The target was an acyl carrier protein from Bacillota, a small, acidic protein of the kind that carries growing fatty acid chains. Its site spanned helices and adjoining loops, where carboxylates lay among hydrophobic side chains.

Target sequence: MTTFERVKNIIVDSLSCDADQVTLEANLKEDLDADSLEAVELIMAIEDEFGIEIPDEVSTTISTVQQIVDYIDQNA

Starting antibody Fv: VH: EVQLQQSGAELVKPGASVKLSCKASGYTFTSYVMHWVKQRPGRGLEWIGRIYPGNGETKYNLKFKSKATLTVDKPSSTAYMQLSSLTSEDSAVYYCARSGYVLREGMDYWGQGTTLTVSS VL: QAVVTQESALTTSPGETVTLTCRSSTGAVTTSNYANWVQEKPRHLFTGLIGGRGIRVPGVPARFSGSLIGNKAALTITGAQTEDEAIYFCALRYRSVYVFGGGTKLTVL

The predicted pose of the binder on its target:
């Protein structure tokens, strides 16, 4: 599976959203209705799946699915 | 020391509403999540929902979404749960429990419980 | 709706290792279920033991550990003590909702 496909599965699980809503361009808060706690929980789930650490200063700059995928591809 | 002090037992009539309270002390109220849990004899525990006092964000078990409303009062470090349109099925012991900001931390401290009796 | 199932009762002896399990009706329990373990002692005394990913709550004795075993969440007590006699609940997260098991009554004789 691609990085995007793996991230998408995590987002669908974490946020209880439709798979069709999860595009690379999707904004976690604005398009996927994540609140602040849900966004933190999603970041934690991604760290667990990929075995990586996402520093707080990076996680606060992440707003789109693309940014998550890019970070993983550069750091995993 | 962390403490969650819940309000006293309530006896109410069907159709009424009640507001239960949970006063927190011994920690920074706005830095932890507050959960509410229902216990009926022989039926185990049911998770009702949670609120993050830092920003007021809530999440509910769908079963309770039209029954329960979670709020907080930051100055008093008190969490509230209002239960509406009460029926005998709402008779239970209700607990508040805190957890860390992230899901990895568990529901570490619990209140003593509030007994609600809904009777005609 | 998911059902979370625990053993109704278990008996052990002081010094023994005992494992309580927590099964999901929807399939294997994974790290995404953030299994939590909570102890109830008499008079509605609830305390948390284990958070998600097996993280022990600070101050909980090291004899308590959480893990995933054979598609289930597990609470293991290594060297049970008489004060461990209690009811133990697990909670599994499904999306944004927790579901509790029915609880296991642990007797230590």
């Amino acid at each position: 599976m691609t990085t995007f496909e793996r991230v998408k599965n995590i987002i669908v699980d974490s946020l209880s959203c439709d798979a069709d809503q999860v595009t690379l361009e999707a904004n976690l808060k604005e398009d996927l209705d994540a609140d602040s706690l849900e966004a933190v929980e999603l970041i934690m789930a991604i760290e667990d799946e990929f075995g990586i650490e996402i520093p707080d200063e990076v996680s606060t700059t992440i707003s789109t699915v693309q940014q998550i995928v890019d970070y993983i591809d550069q750091n995993a | 020391e962390v403490q969650l002090q819940q309000s006293g037992a309530e006896l109410v009539k069907p159709g009424a509403s009640v507001k239960l309270s949970c006063k927190a002390s011994g920690y920074t109220f706005t830095s932890y999540v507050m959960h509410w849990v229902k216990q009926r004899p022989g039926r185990g525990l049911e998770w009702i929902g949670r609120i993050y006092p830092g920003n007021g964000e809530t999440k509910y078990n769908l079963k309770f979404k039209s029954k329960a409303t979670l709020t907080v009062d930051k100055p008093s470090s008190t969490a509230y749960m209002q239960l509406s349109s009460l029926t005998s099925e709402d008779s239970a012991v209700y607990y508040c429990a805190r957890s860390g900001y992230v899901l990895r931390e568990g529901m570490d401290y619990w209140g003593q419980g509030t007994t609600l009796t809904v009777s005609s | 709706q998911a059902v979370v199932t625990q053993e109704s009762a278990l008996t052990t002896s002081p010094g023994e290792t005992v494992t309580l399990t927590c099964r999901s009706s929807t399939g294997a329990v994974t790290t995404s279920n953030y299994a939590n373990w909570v102890q109830e002692k008499p008079r509605h005394l609830f305390t948390g033991l284990i958070g998600g990913r097996g993280i022990r709550v600070p101050g909980v004795p090291a004899r308590f550990s959480g893990s995933l075993i054979g598609n289930k969440a597990a609470l293991t007590i290594t060297g049970a003590q008489t004060e461990d006699e209690a009811i133990y609940f697990c909670a599994l997260r499904y999306r944004s909702v927790y579901v509790f098991g029915g609880g296991t009554k642990l007797t230590v004789l």

All structures and binding outcomes here were predicted from models, not measured. Numbering runs sequentially along each chain. Antibody residues are marked VH or VL, and unmarked residues belong to the target.

## Step 1: VH 104 and VL 32

The first step changed R to S at position 104 of VH and S to Y at position 32 of VL. Predicted affinity increased. The starting antibody had lacked a reliable pose, but now the VH S104 backbone hydrogen-bonded to E41, and VL Y32, in CDR-L1, lay against D13 and S14. Neither mutation could be credited alone, and both entered the working design.

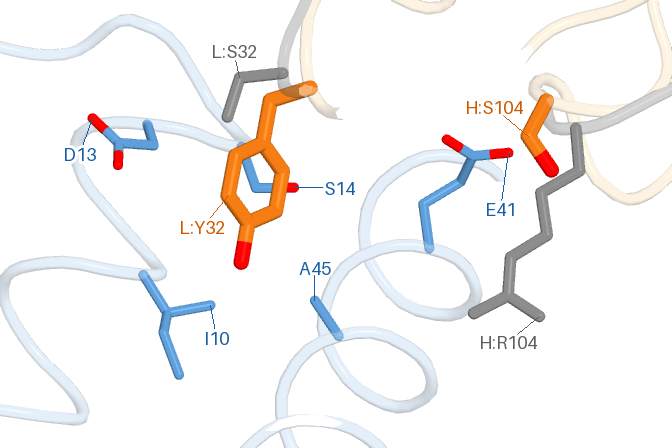
VH R to S at 104 and VL S to Y at 32 near D13, S14 and E41, with old side chains gray, new ones orange and target residues blue. Only one of the repeated predictions is pictured each time, with dashes for its possible hydrogen bonds; the discussion ignores those that don't recur across predictions.

## Step 2: VH 33 and VL 32

Pairing V to G at VH position 33 with Y to I at VL position 32 was strongly disfavored by the calculation. No dependable pose remained. VH V33 had covered L37, so losing either that nonpolar contact or the tyrosine ring could have been responsible.

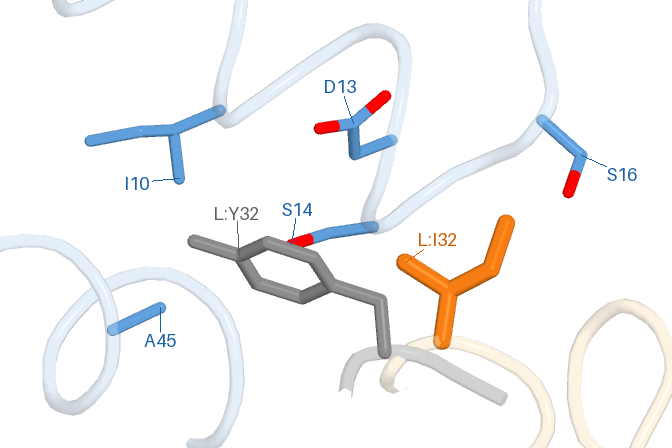
VL Y to I at 32, with I10, D13, S14 and A45.

## Step 3: VH 102 and 103

In CDR-H3, V to I at VH position 102 with L to P at position 103 came out behind in the prediction. The original residues had touched M44 and L37 respectively, and the variant could not be placed reliably. Proline may have distorted the loop, though this step did not separate the mutations.

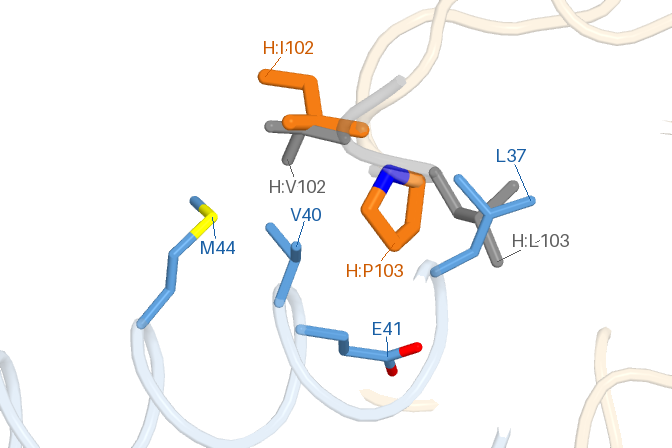
VH V to I at 102 and L to P at 103, with L37 and M44.

## Step 4: VH 52 and VL 94

With Y to R at VH position 52 and Y to F at VL position 94, the antibody was much less likely to bind, by the model. The pose became uncertain. VL Y94 had only grazed S16, whereas VH Y52 had rested on L37, plausibly a poor neighbor for a charged group.

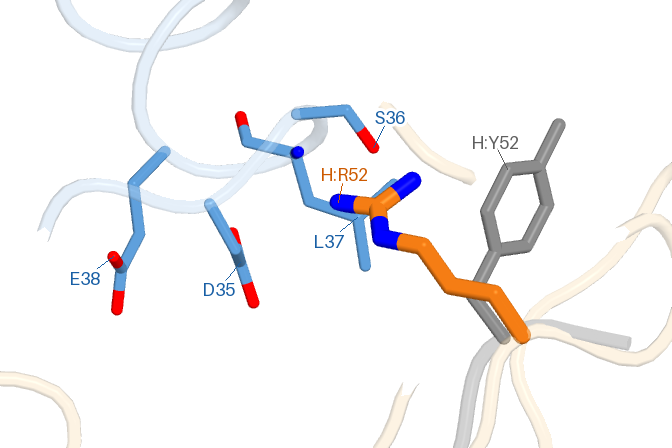
VH Y to R at 52, overlaid on the earlier pose beside S36 and L37.

## Step 5: VH 101

Changing Y to F at VH position 101 left predicted affinity about the same. The ring still met L37 and V40 and also reached S36, while VH K59 lost its salt bridge to D33. The hydroxyl seemed dispensable, but the working design kept tyrosine.

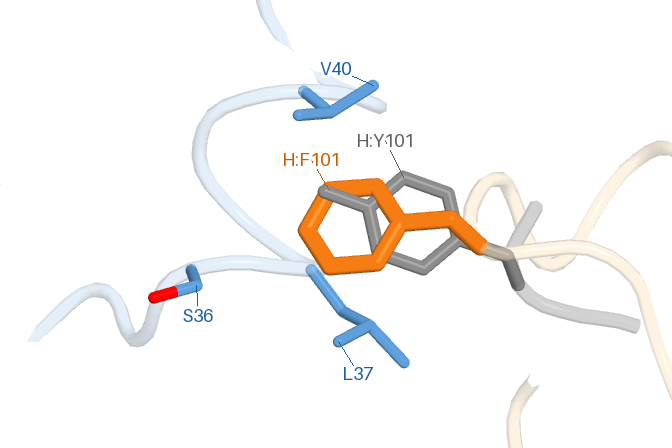
VH Y to F at 101, with S36, L37 and V40.

## Step 6: VH 102

On its own, V to I at VH position 102 was computed to be favorable and was kept. Both residues contacted M44, so the extra carbon perhaps filled that hydrophobic contact better. The result also pointed to proline as the likely problem in step 3.

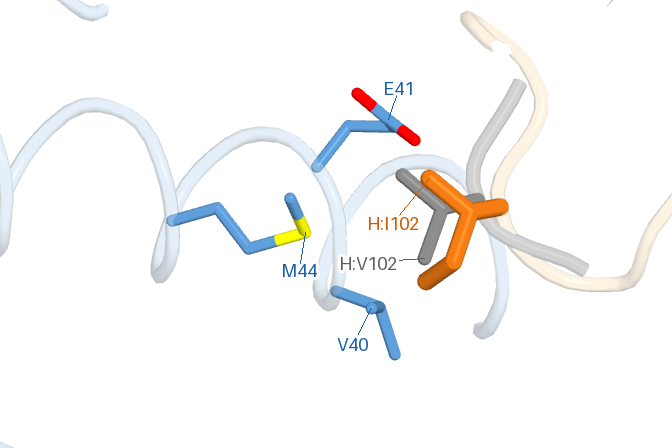
VH V to I at 102, with V40, E41 and M44.

## Step 7: VH 52 and VL 93

The calculation disfavored Y to V at VH position 52 combined with R to K at VL position 93. The valine still touched L37. The lysine formed a salt bridge to E41 where arginine had merely brushed S14, and VL R95 paired with E38. However, VH R50 lost E38, VH E57 left S36 and VH Y101 left V40. These losses apparently outweighed the new ion pairs.

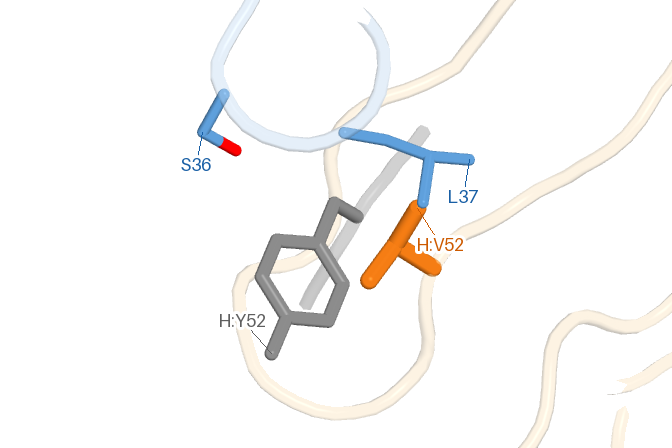
VH Y to V at 52, with S36 and L37.

## Step 8: VH 59 and VL 32

Predicted affinity fell sharply with K to N at VH position 59 and Y to R at VL position 32. No reliable pose emerged. VH K59, in CDR-H2, had formed salt bridges to D33 and E38, which neutral asparagine could not replace. The VL ring against D13 and S14 went too, leaving the cause ambiguous.

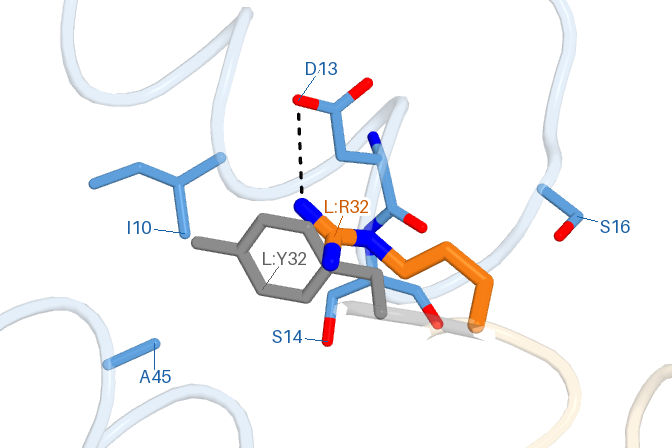
VL Y to R at 32, with I10, D13, S14 and A45.

## Step 9: VH 104

The mutation S to L at VH position 104 was computed to be highly unfavorable. Serine had bonded to E41 through its backbone, which leucine shares, yet the pose was no longer trustworthy. Since the arginine-bearing start also lacked a clear pose, this position may have had little room for bulk.

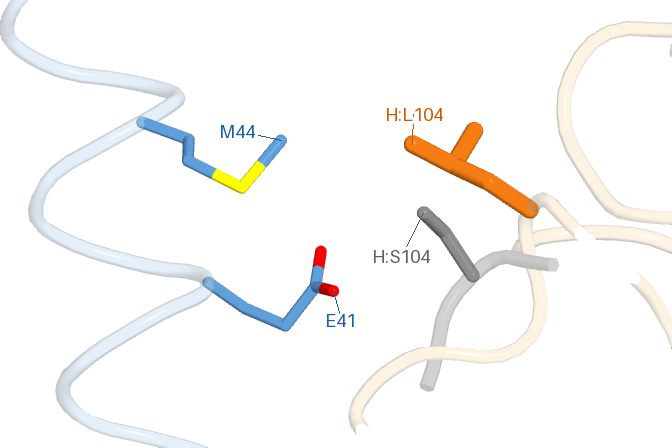
VH S to L at 104, overlaid on the earlier pose beside E41 and M44.

## Step 10: VL 30

A change of T to K at VL position 30 came out far ahead in the prediction and was adopted. Neither residue touched the target consistently. Nearby, VL Y32 gained I10 and VL N33 hydrogen-bonded to D13, while VH R50, Y52 and N55 lost contacts with E38, L37 and S36 respectively. Attraction to the acidic target or a better-seated CDR-L1 might explain the gain.

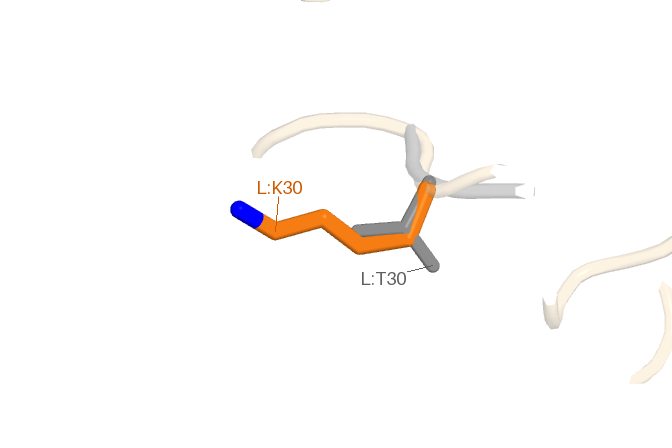
VL T to K at 30, with no target residue near enough to draw.

## Step 11: VL 95

In CDR-L3, R to I at VL position 95 greatly decreased predicted affinity. Arginine had hydrogen-bonded to the backbone of V12 and C17. Isoleucine kept the main-chain bond to D13 and lay against L15 and S16, but its side chain could donate no hydrogen bonds. Nonpolar contact seemed a poor substitute, and CDR-L1 also lost contacts with I10 and D13.

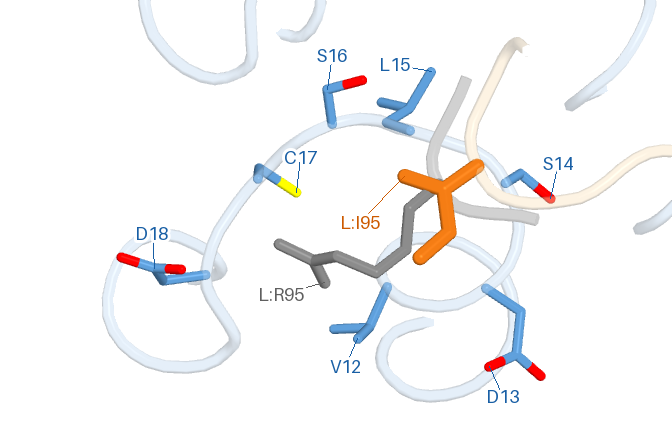
VL R to I at 95, with V12, D13, L15, S16 and C17.

## Step 12: VH 58 and VL 97

Together, T to R at VH position 58 and V to A at VL position 97 were favored by the calculation, and both joined the working design. VH 58 only skimmed D35 before and after, and VL 97 had no lasting target contact. The contacts did not explain the gain, though the added positive charge may have helped.

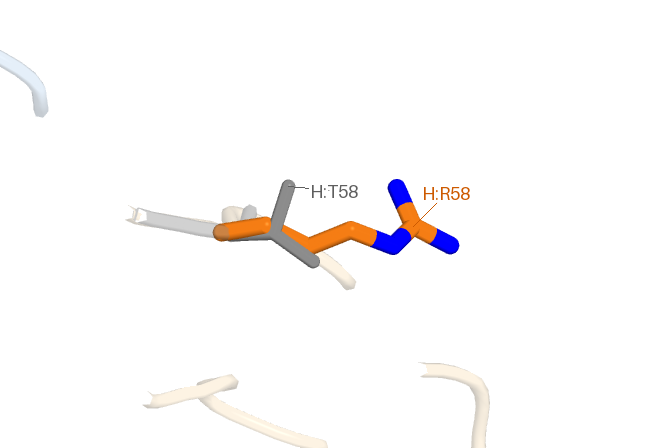
VH T to R at 58, with no target residue near enough to draw.

## Step 13: VL 32

Reverting Y to S at VL position 32 made binding much less likely, by the model. Tyrosine had spanned I10, D13 and A45, whereas serine held no stable contact. VL T31 lost D48, and VL N33 and Y94 lost D13, despite a new salt bridge from VL K30 to D13. The ring appeared to seat the surrounding loops.

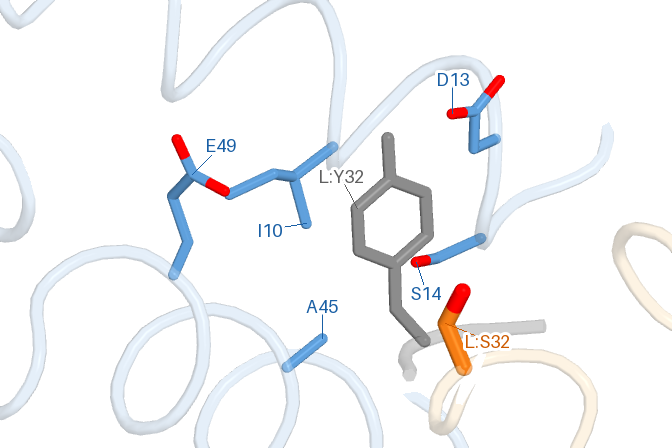
VL Y to S at 32, with I10, D13 and A45.

## Step 14: VL 32 and 98

When Y to S at VL position 32 was joined by Y to W at VL position 98, the design came out behind in the prediction. Serine scarcely reached D13, and CDR-L1 lost contacts with D13, E41 and D48. Neither residue at VL 98 engaged the target steadily. The drop was milder than for serine alone, perhaps because VH R50 regained E38 and VH L103 regained L37.

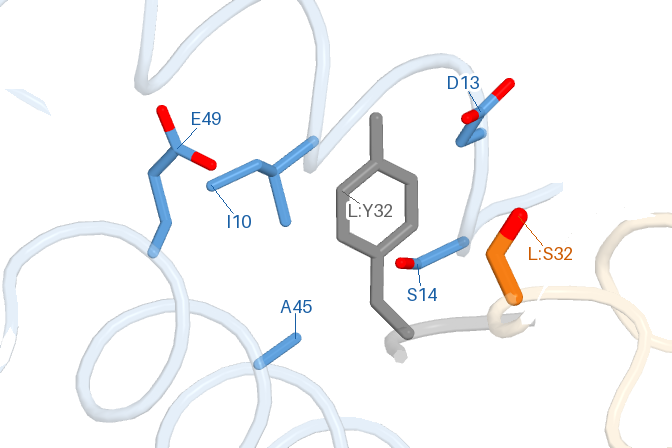
VL Y to S at 32 in the paired variant, with I10, D13 and A45.

## Step 15: VL 95

The mutation R to K at VL position 95 was computed to be roughly neutral. Lysine preserved the hydrogen bonds to the V12, D13 and C17 backbone, while giving up S16 and touching L15. Set beside isoleucine, this suggested that a long, positively charged donor was what mattered. Arginine stayed.

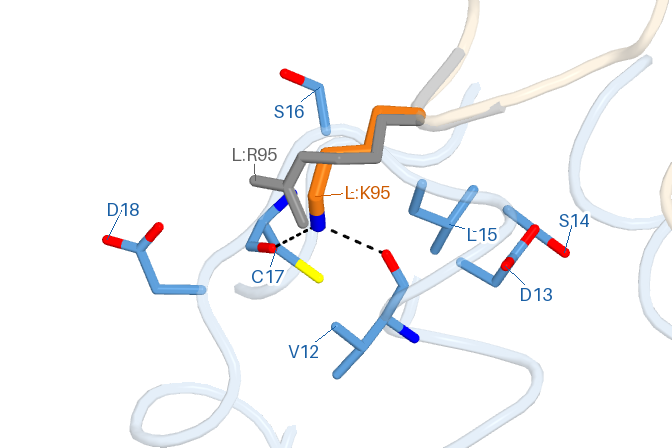
VL R to K at 95, with V12, D13, L15, S16 and C17.

## Step 16: VL 32

Changing Y to K at VL position 32 was heavily disfavored by the calculation. Lysine made a salt bridge to D13 but abandoned I10 and A45, and neighboring CDR-L1 residues lost their hold on D13, E41 and D48. Even on this acidic target, an ion pair apparently could not replace a broad ring.

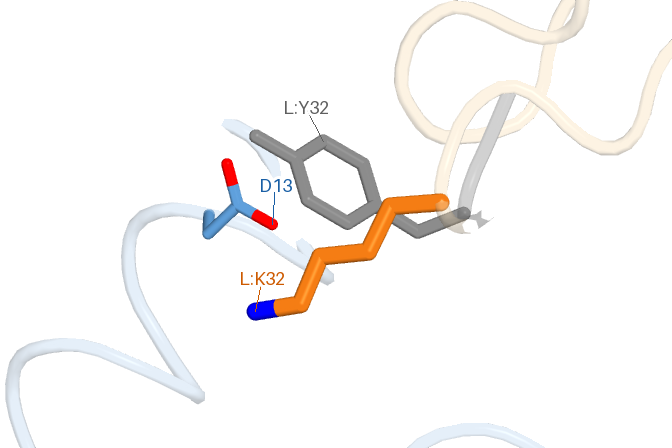
VL Y to K at 32, with D13.

## Step 17: VL 94

With Y to L at VL position 94, predicted affinity was essentially unchanged. Tyrosine had leaned on D13, which leucine only grazed, so that contact probably contributed little. Tyrosine was retained.

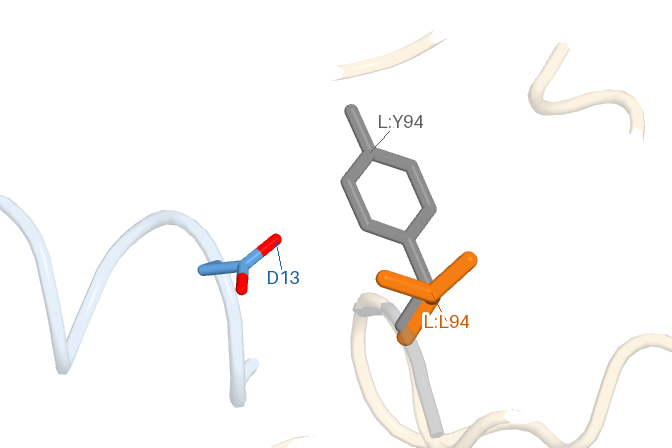
VL Y to L at 94, with D13.

## What the predictions favored

The best design was that of step 12, far ahead of the start in the prediction and with a confidently modeled interface. It carried the mutations from steps 1, 6, 10 and 12.

Final sequence: VH: EVQLQQSGAELVKPGASVKLSCKASGYTFTSYVMHWVKQRPGRGLEWIGRIYPGNGERKYNLKFKSKATLTVDKPSSTAYMQLSSLTSEDSAVYYCARSGYILSEGMDYWGQGTTLTVSS VL: QAVVTQESALTTSPGETVTLTCRSSTGAVKTYNYANWVQEKPRHLFTGLIGGRGIRVPGVPARFSGSLIGNKAALTITGAQTEDEAIYFCALRYRSAYVFGGGTKLTVL

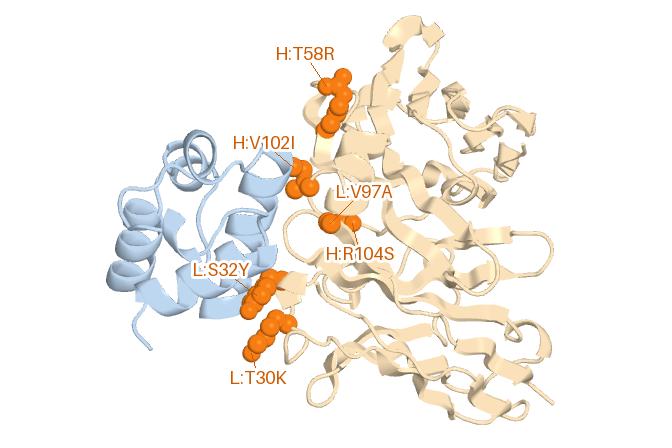
The final complex, with the target pale blue, the antibody pale orange and mutated side chains as orange spheres.

The predictions favored tyrosine at VL 32, spread over I10, D13 and A45, and arginine or lysine at VL 95, bonded to the backbone around V12 and C17. The hydrophobic stretch of L37, V40 and M44 was suited by an aromatic ring at VH 101 and isoleucine at VH 102, with a small serine at VH 104.

Basic residues met the surrounding carboxylates in the final model: VH R50 at D35, VH K59 at D33 and E38, VL R93 at E38 and E41, and VL R53 at D48. None of these was tested alone. Lysine at VL 30 was favored without steady contact, as was the pair VH R58 and VL A97.

The changes to avoid, by the model, were replacing the VL 32 ring with a small or charged side chain, putting a nonpolar one at VL 95, adding bulk at VH 104 and, probably, placing proline at VH 103. Positive charge seemed useful at the periphery, but not at the expense of close packing.